The target, a DUF503 domain-containing protein from an Acidobacteriota bacterium: MCVVEIHLIGSHSLKEKRRVLRRLKDQIRAKFNIAVAEIDHQDLWQRATLGMVSISSSREPLEACFSKVRAILEREIPGDLASFHVEFLS

The starting antibody Fv: VH: EVQLVESGGGLVQPGGSLRLSCAASGFSFEDLDLHWVRQAPGKGLEWVAYISGISGSTYYADSVKGRFTISADTSKNTAYLQMNSLRAEDTAVYYCARLKYFPSDSDEGGAYFAYWGQGTLVTVSS VL: DIQMTQSPSSLSASVGDRVTITCRASQSIDEELAWYQQKPGKAPKLLIYSADNLLSGVPSRFSGSRSGTDFTLTISSLQPEDFATYYCQQADELPFTFGQGTKVEIK

The site combines a mostly basic helical surface (Leu14, Lys15, Lys17, Arg18, Arg22, Lys25, Arg29), strand residues His7, Glu38 and Arg47, and loop residues Ile9, His12 and His41 through Gln46. Target residues carry no prefix, while H: and L: mark the binder's heavy and light chains, each numbered sequentially. All structures are computed models, and the binding outcomes are predictions drawn from them, not measurements.

The first candidate carries H:S55I in CDR-H2. The starting design has no reliable pose, so the serine's partners are unknown. Predicted affinity is compromised. The mutant cannot be placed reliably either, leaving no contacts to explain the drop.

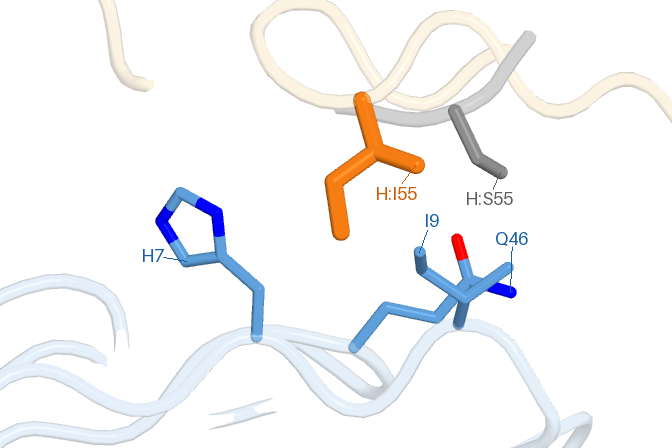
H:S55I near His7, Ile9 and Gln46, with the old side chain gray, the new one orange and target residues blue. The close-ups each come from a single predicted structure, whose polar contacts are dashed; the discussion ignores those that don't recur across predictions.

H:G109Y replaces a CDR-H3 glycine whose contacts are likewise undefined. It is expected to leave the complex about as stable as before. The tyrosine reaches Leu14, Lys17, Arg18, Glu38 and Gln42 without evident benefit, and the starting design remains the current lead.

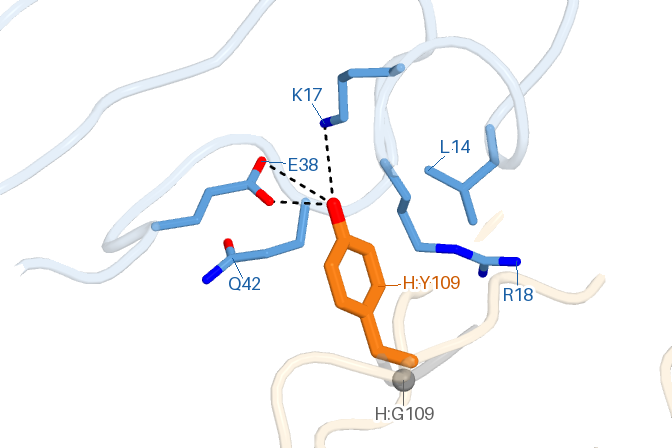
H:G109Y with Leu14, Lys17, Arg18, Glu38 and Gln42.

H:A111L enlarges another CDR-H3 residue with no assignable partners. The prediction is that binding goes up. The leucine rests against Leu14 and Asp43, and its added nonpolar surface probably helps anchor the loop. This candidate becomes the current lead.

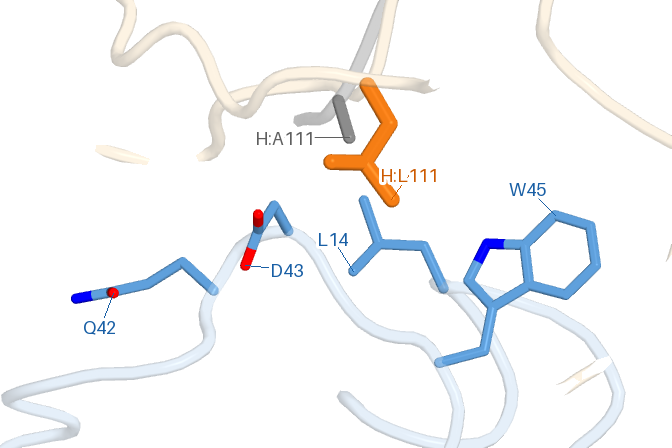
H:A111L with Leu14, Gln42, Asp43 and Trp45.

H:L99I alters a CDR-H3 leucine that lies against Trp45. Modeled affinity is reduced, and the mutation is dropped. The pose becomes uncertain, suggesting that branching closer to the backbone fits poorly despite similar hydrophobicity.

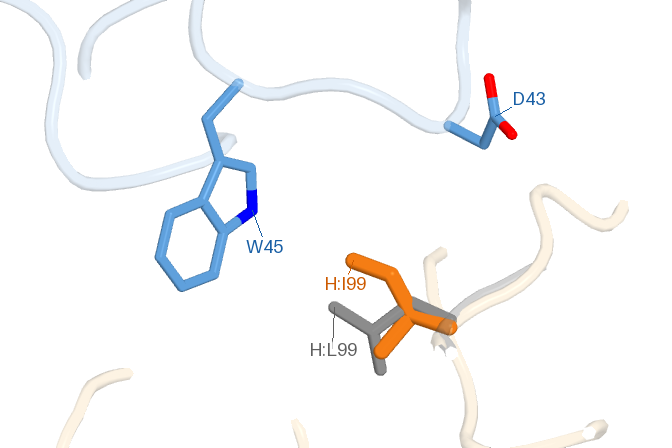
H:L99I with Asp43 and Trp45.

H:G109Y is next made alongside H:Leu111, where the glycine only hydrogen-bonds to Arg18 through its backbone. It is expected to strengthen the complex and is kept. The backbone bond persists, while the tyrosine packs against Leu14, Glu38 and Gln42 and hydrogen-bonds to Lys17, Glu38 and the Gln42 backbone. Elsewhere, H:Asp107 gains salt bridges to Lys25 and Arg29, L:Glu32 pairs with Arg18, and H:Tyr101 leaves Asp43. Since the same mutation was neutral earlier, its benefit appears to depend on H:Leu111, perhaps through loop positioning.

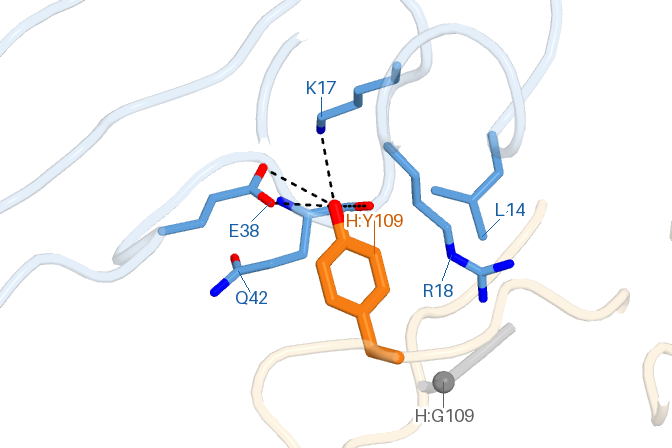
H:G109Y among Leu14, Lys17, Arg18, Glu38 and Gln42.

H:Y109H puts a smaller polar ring in place of the tyrosine that links Lys17 and Glu38. Predicted binding is down, so the current lead stands. Histidine retains Leu14, Arg18 and Gln42 but loses Lys17 and Glu38, probably because it is too short to reach them.

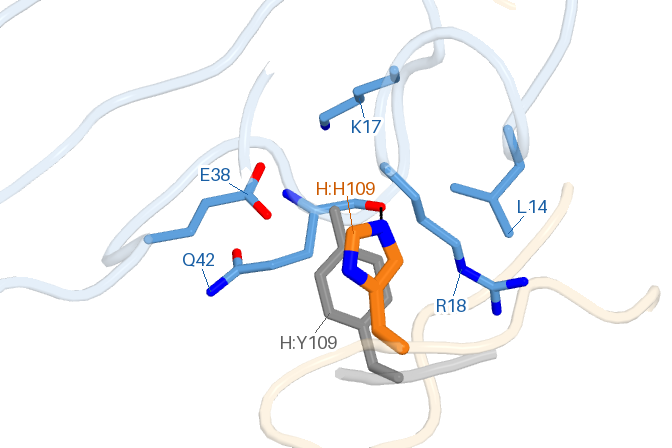
H:Y109H with Leu14, Lys17, Arg18, Glu38 and Gln42.

H:D107T removes the CDR-H3 carboxylate paired with Lys25 and Arg29. Computed affinity is essentially unaltered, and the aspartate stays. Threonine makes no lasting contact, so these salt bridges seem to add little, as is common when water competes for the charges.

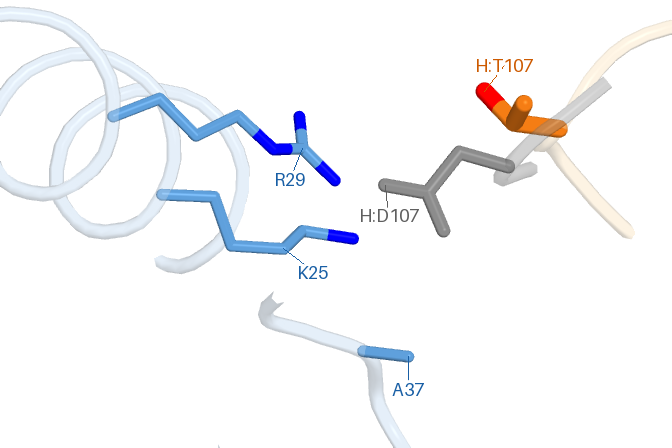
H:D107T with Lys25, Arg29 and Ala37.

H:S52N lengthens a CDR-H2 serine that hydrogen-bonds to Gln46. It is expected to weaken the complex greatly and is discarded. Asparagine only grazes Gln46, which bonds to H:Ser57 instead. H:Ile54 loses His7, H:Ser55 loses Ile9, and H:Glu30 loses its salt bridge to Arg47, suggesting that the larger side chain displaces its neighbors.

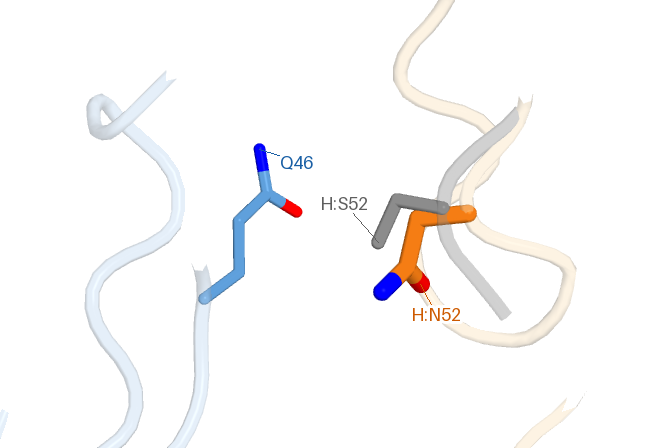
H:S52N beside Gln46.

H:Y109F removes the hydroxyl from the tyrosine bonded to Lys17, Glu38 and the Gln42 backbone. The prediction has binding sharply down, and tyrosine is retained. No dependable pose remains, which hints that the hydroxyl helps hold the interface in register.

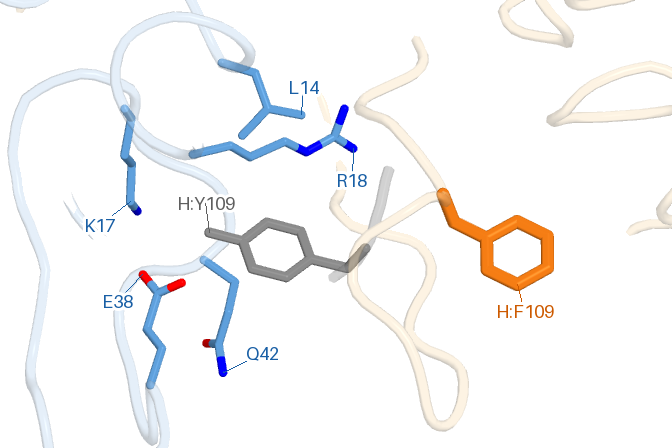
H:Y109F with Leu14, Lys17, Arg18, Glu38 and Gln42.

H:R98N replaces the CDR-H3 arginine that forms a salt bridge with Asp43. Predicted affinity is compromised, leaving the current lead in place. The shorter, neutral asparagine finds no stable partner. This ion pair appears to matter more than those of H:Asp107, possibly because nearby packing shelters it from water.

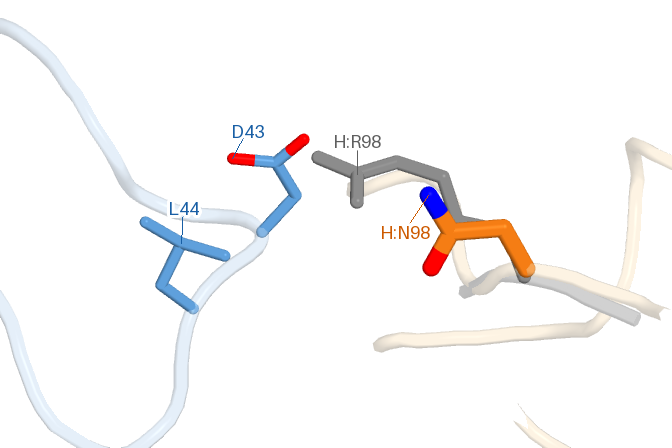
H:R98N with Asp43 and Leu44.

H:Y59R exchanges a CDR-H2 tyrosine resting against His12. It is expected to strengthen the complex and is carried forward. Arginine preserves the packing and adds a hydrogen bond to His12, while H:Ser57 gains a bond to Gln46. A long, flexible side chain tipped with donors probably suits the histidine better.

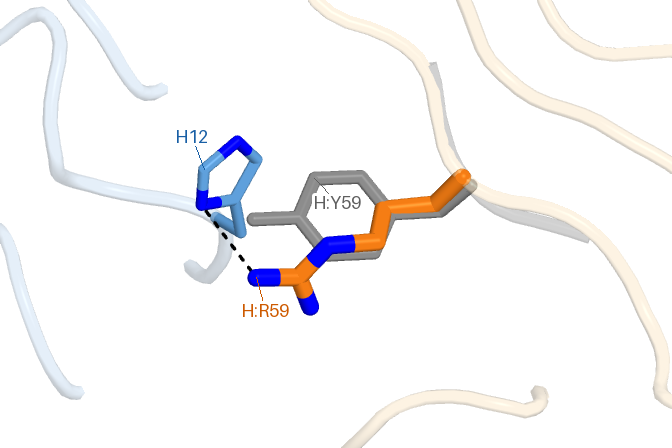
H:Y59R beside His12.

H:S52I substitutes a branched hydrophobic residue for the serine bonded to Gln46. Modeled binding is down, and serine stays. Isoleucine touches Gln46 without a hydrogen bond. Although H:Tyr50 gains a bond to His12, H:Ser57 and H:Arg59 lose theirs to Gln46 and His12, and H:Ile54 leaves Arg47. As with asparagine, extra bulk seems to disturb the loop.

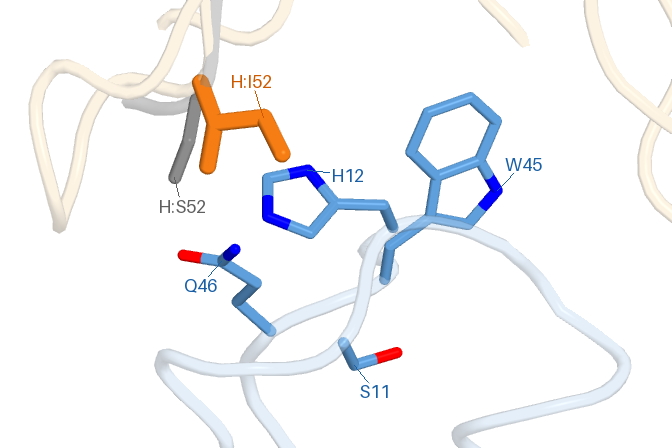
H:S52I with Ser11, His12, Trp45 and Gln46.

H:Y109F is now made with H:Arg59 present and the tyrosine's contacts as before. It is expected to weaken the complex severely and is again discarded. Phenylalanine keeps only the Gln42 packing and the backbone bond to Arg18. A wholly nonpolar ring is probably a poor neighbor for Lys17 and Glu38, which may explain why histidine costs less.

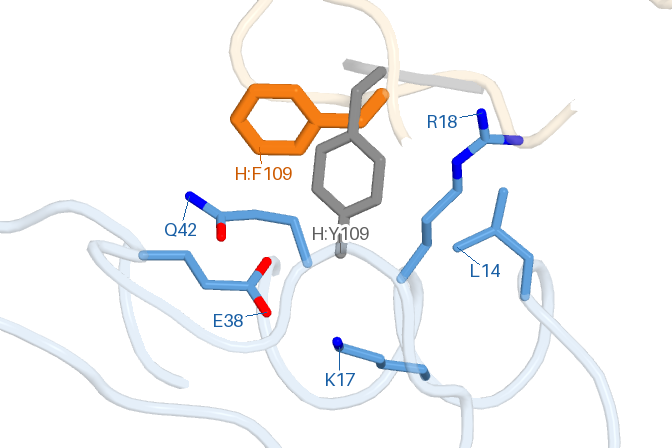
H:Y109F among Leu14, Lys17, Arg18, Glu38 and Gln42.

H:D31S + L:D92W replaces aspartates in CDR-H1 and CDR-L3. The former touches Leu44 and pairs with Arg47, and the latter pairs with Lys15. Computed affinity is reduced, and neither mutation is kept. Serine still touches Leu44 and tryptophan lies against Lys15, but the salt bridges are gone. Lost charge pairing is a plausible cause, though the mutations' effects cannot be separated.

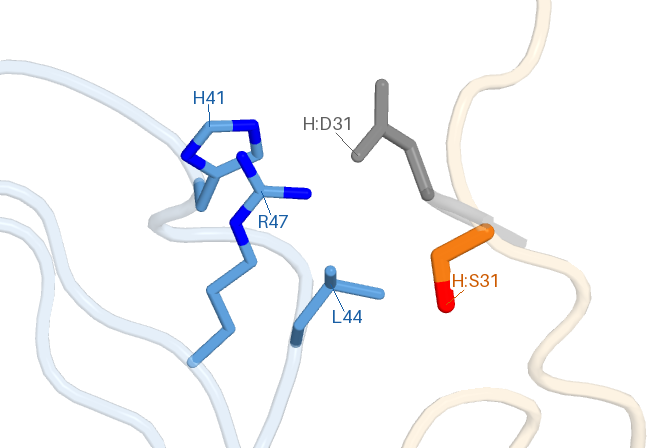
H:D31S with His41, Leu44 and Arg47.

H:I54L + H:T58A changes CDR-H2, where the isoleucine contacts His7 and Arg47 and the threonine has no persistent target partner. Predicted binding is up, and this candidate becomes the current lead. Leucine keeps His7 and trades Arg47 for Gln46, while alanine makes no lasting contact. Better packing or an altered loop shape could be responsible, and neither mutation can be credited alone.

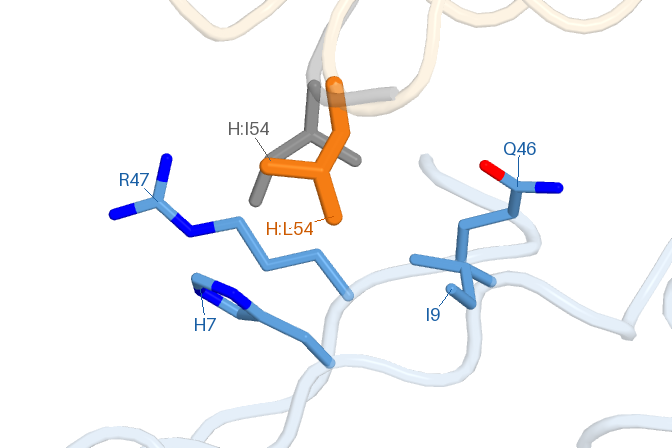
H:I54L with His7, Ile9, Gln46 and Arg47.

H:Y50N + H:Y109N replaces the CDR-H2 tyrosine against Trp45 and the CDR-H3 tyrosine that engages Leu14, Lys17, Arg18, Glu38 and Gln42. Predicted affinity is heavily compromised, and the pair is dropped. The binder no longer has a well-defined placement. Lost aromatic packing and reach probably contribute, in unknown shares from each position.

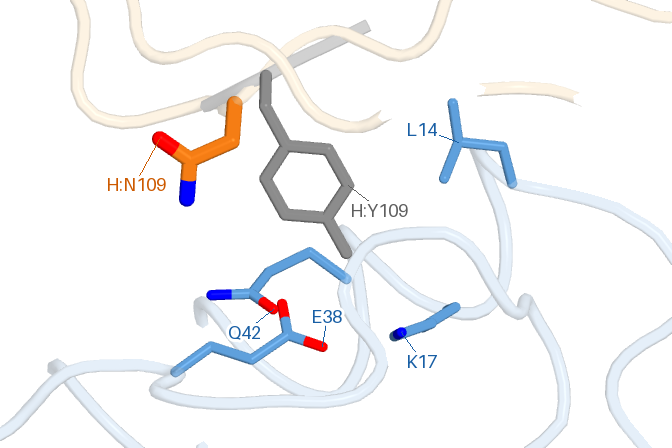
H:Y109N with Leu14, Lys17, Glu38 and Gln42.

The best design overall carries H:I54L + H:T58A + H:Y59R + H:G109Y + H:A111L. It is predicted to bind far better than the start, with moderate confidence in the modeled interface.

Its sequence is: VH: EVQLVESGGGLVQPGGSLRLSCAASGFSFEDLDLHWVRQAPGKGLEWVAYISGLSGSARYADSVKGRFTISADTSKNTAYLQMNSLRAEDTAVYYCARLKYFPSDSDEYGLYFAYWGQGTLVTVSS VL: DIQMTQSPSSLSASVGDRVTITCRASQSIDEELAWYQQKPGKAPKLLIYSADNLLSGVPSRFSGSRSGTDFTLTISSLQPEDFATYYCQQADELPFTFGQGTKVEIK

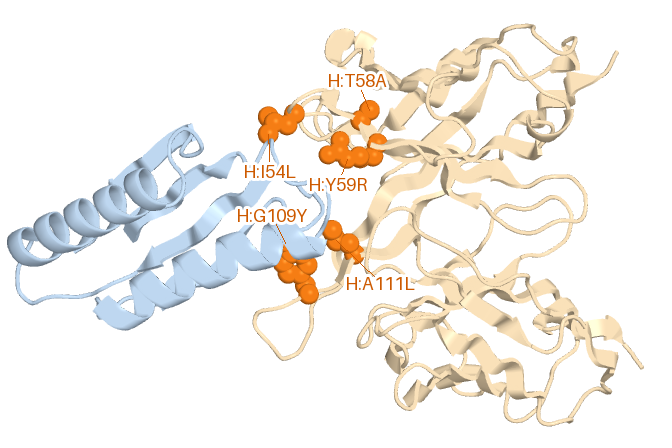
The final complex, with the target pale blue, the binder pale orange and side chains that differ from the start as orange spheres.

Against this target, the predictions favor a CDR-H3 with H:Leu111 against Leu14 and Asp43, together with H:Tyr109, whose ring packs while its hydroxyl reaches Lys17 and Glu38. They also favor the positive charge of H:Arg98 opposite Asp43, and H:Leu99 against Trp45, which is further surrounded by H:His35, H:Tyr50, L:Leu94 and L:Phe96. In CDR-H2, they prefer small, polar H:Ser52 at Gln46, hydrogen-bonding H:Arg59 at His12, and H:Leu54 with H:Ala58 as a pair. Acidic residues complement the target's basic side chains, though H:Asp107 appears dispensable. The changes to avoid are added bulk at H:Ser52, isoleucine in place of H:Leu99, loss of the H:Tyr109 hydroxyl or the H:Arg98 charge, and joint replacement of H:Asp31 and L:Asp92.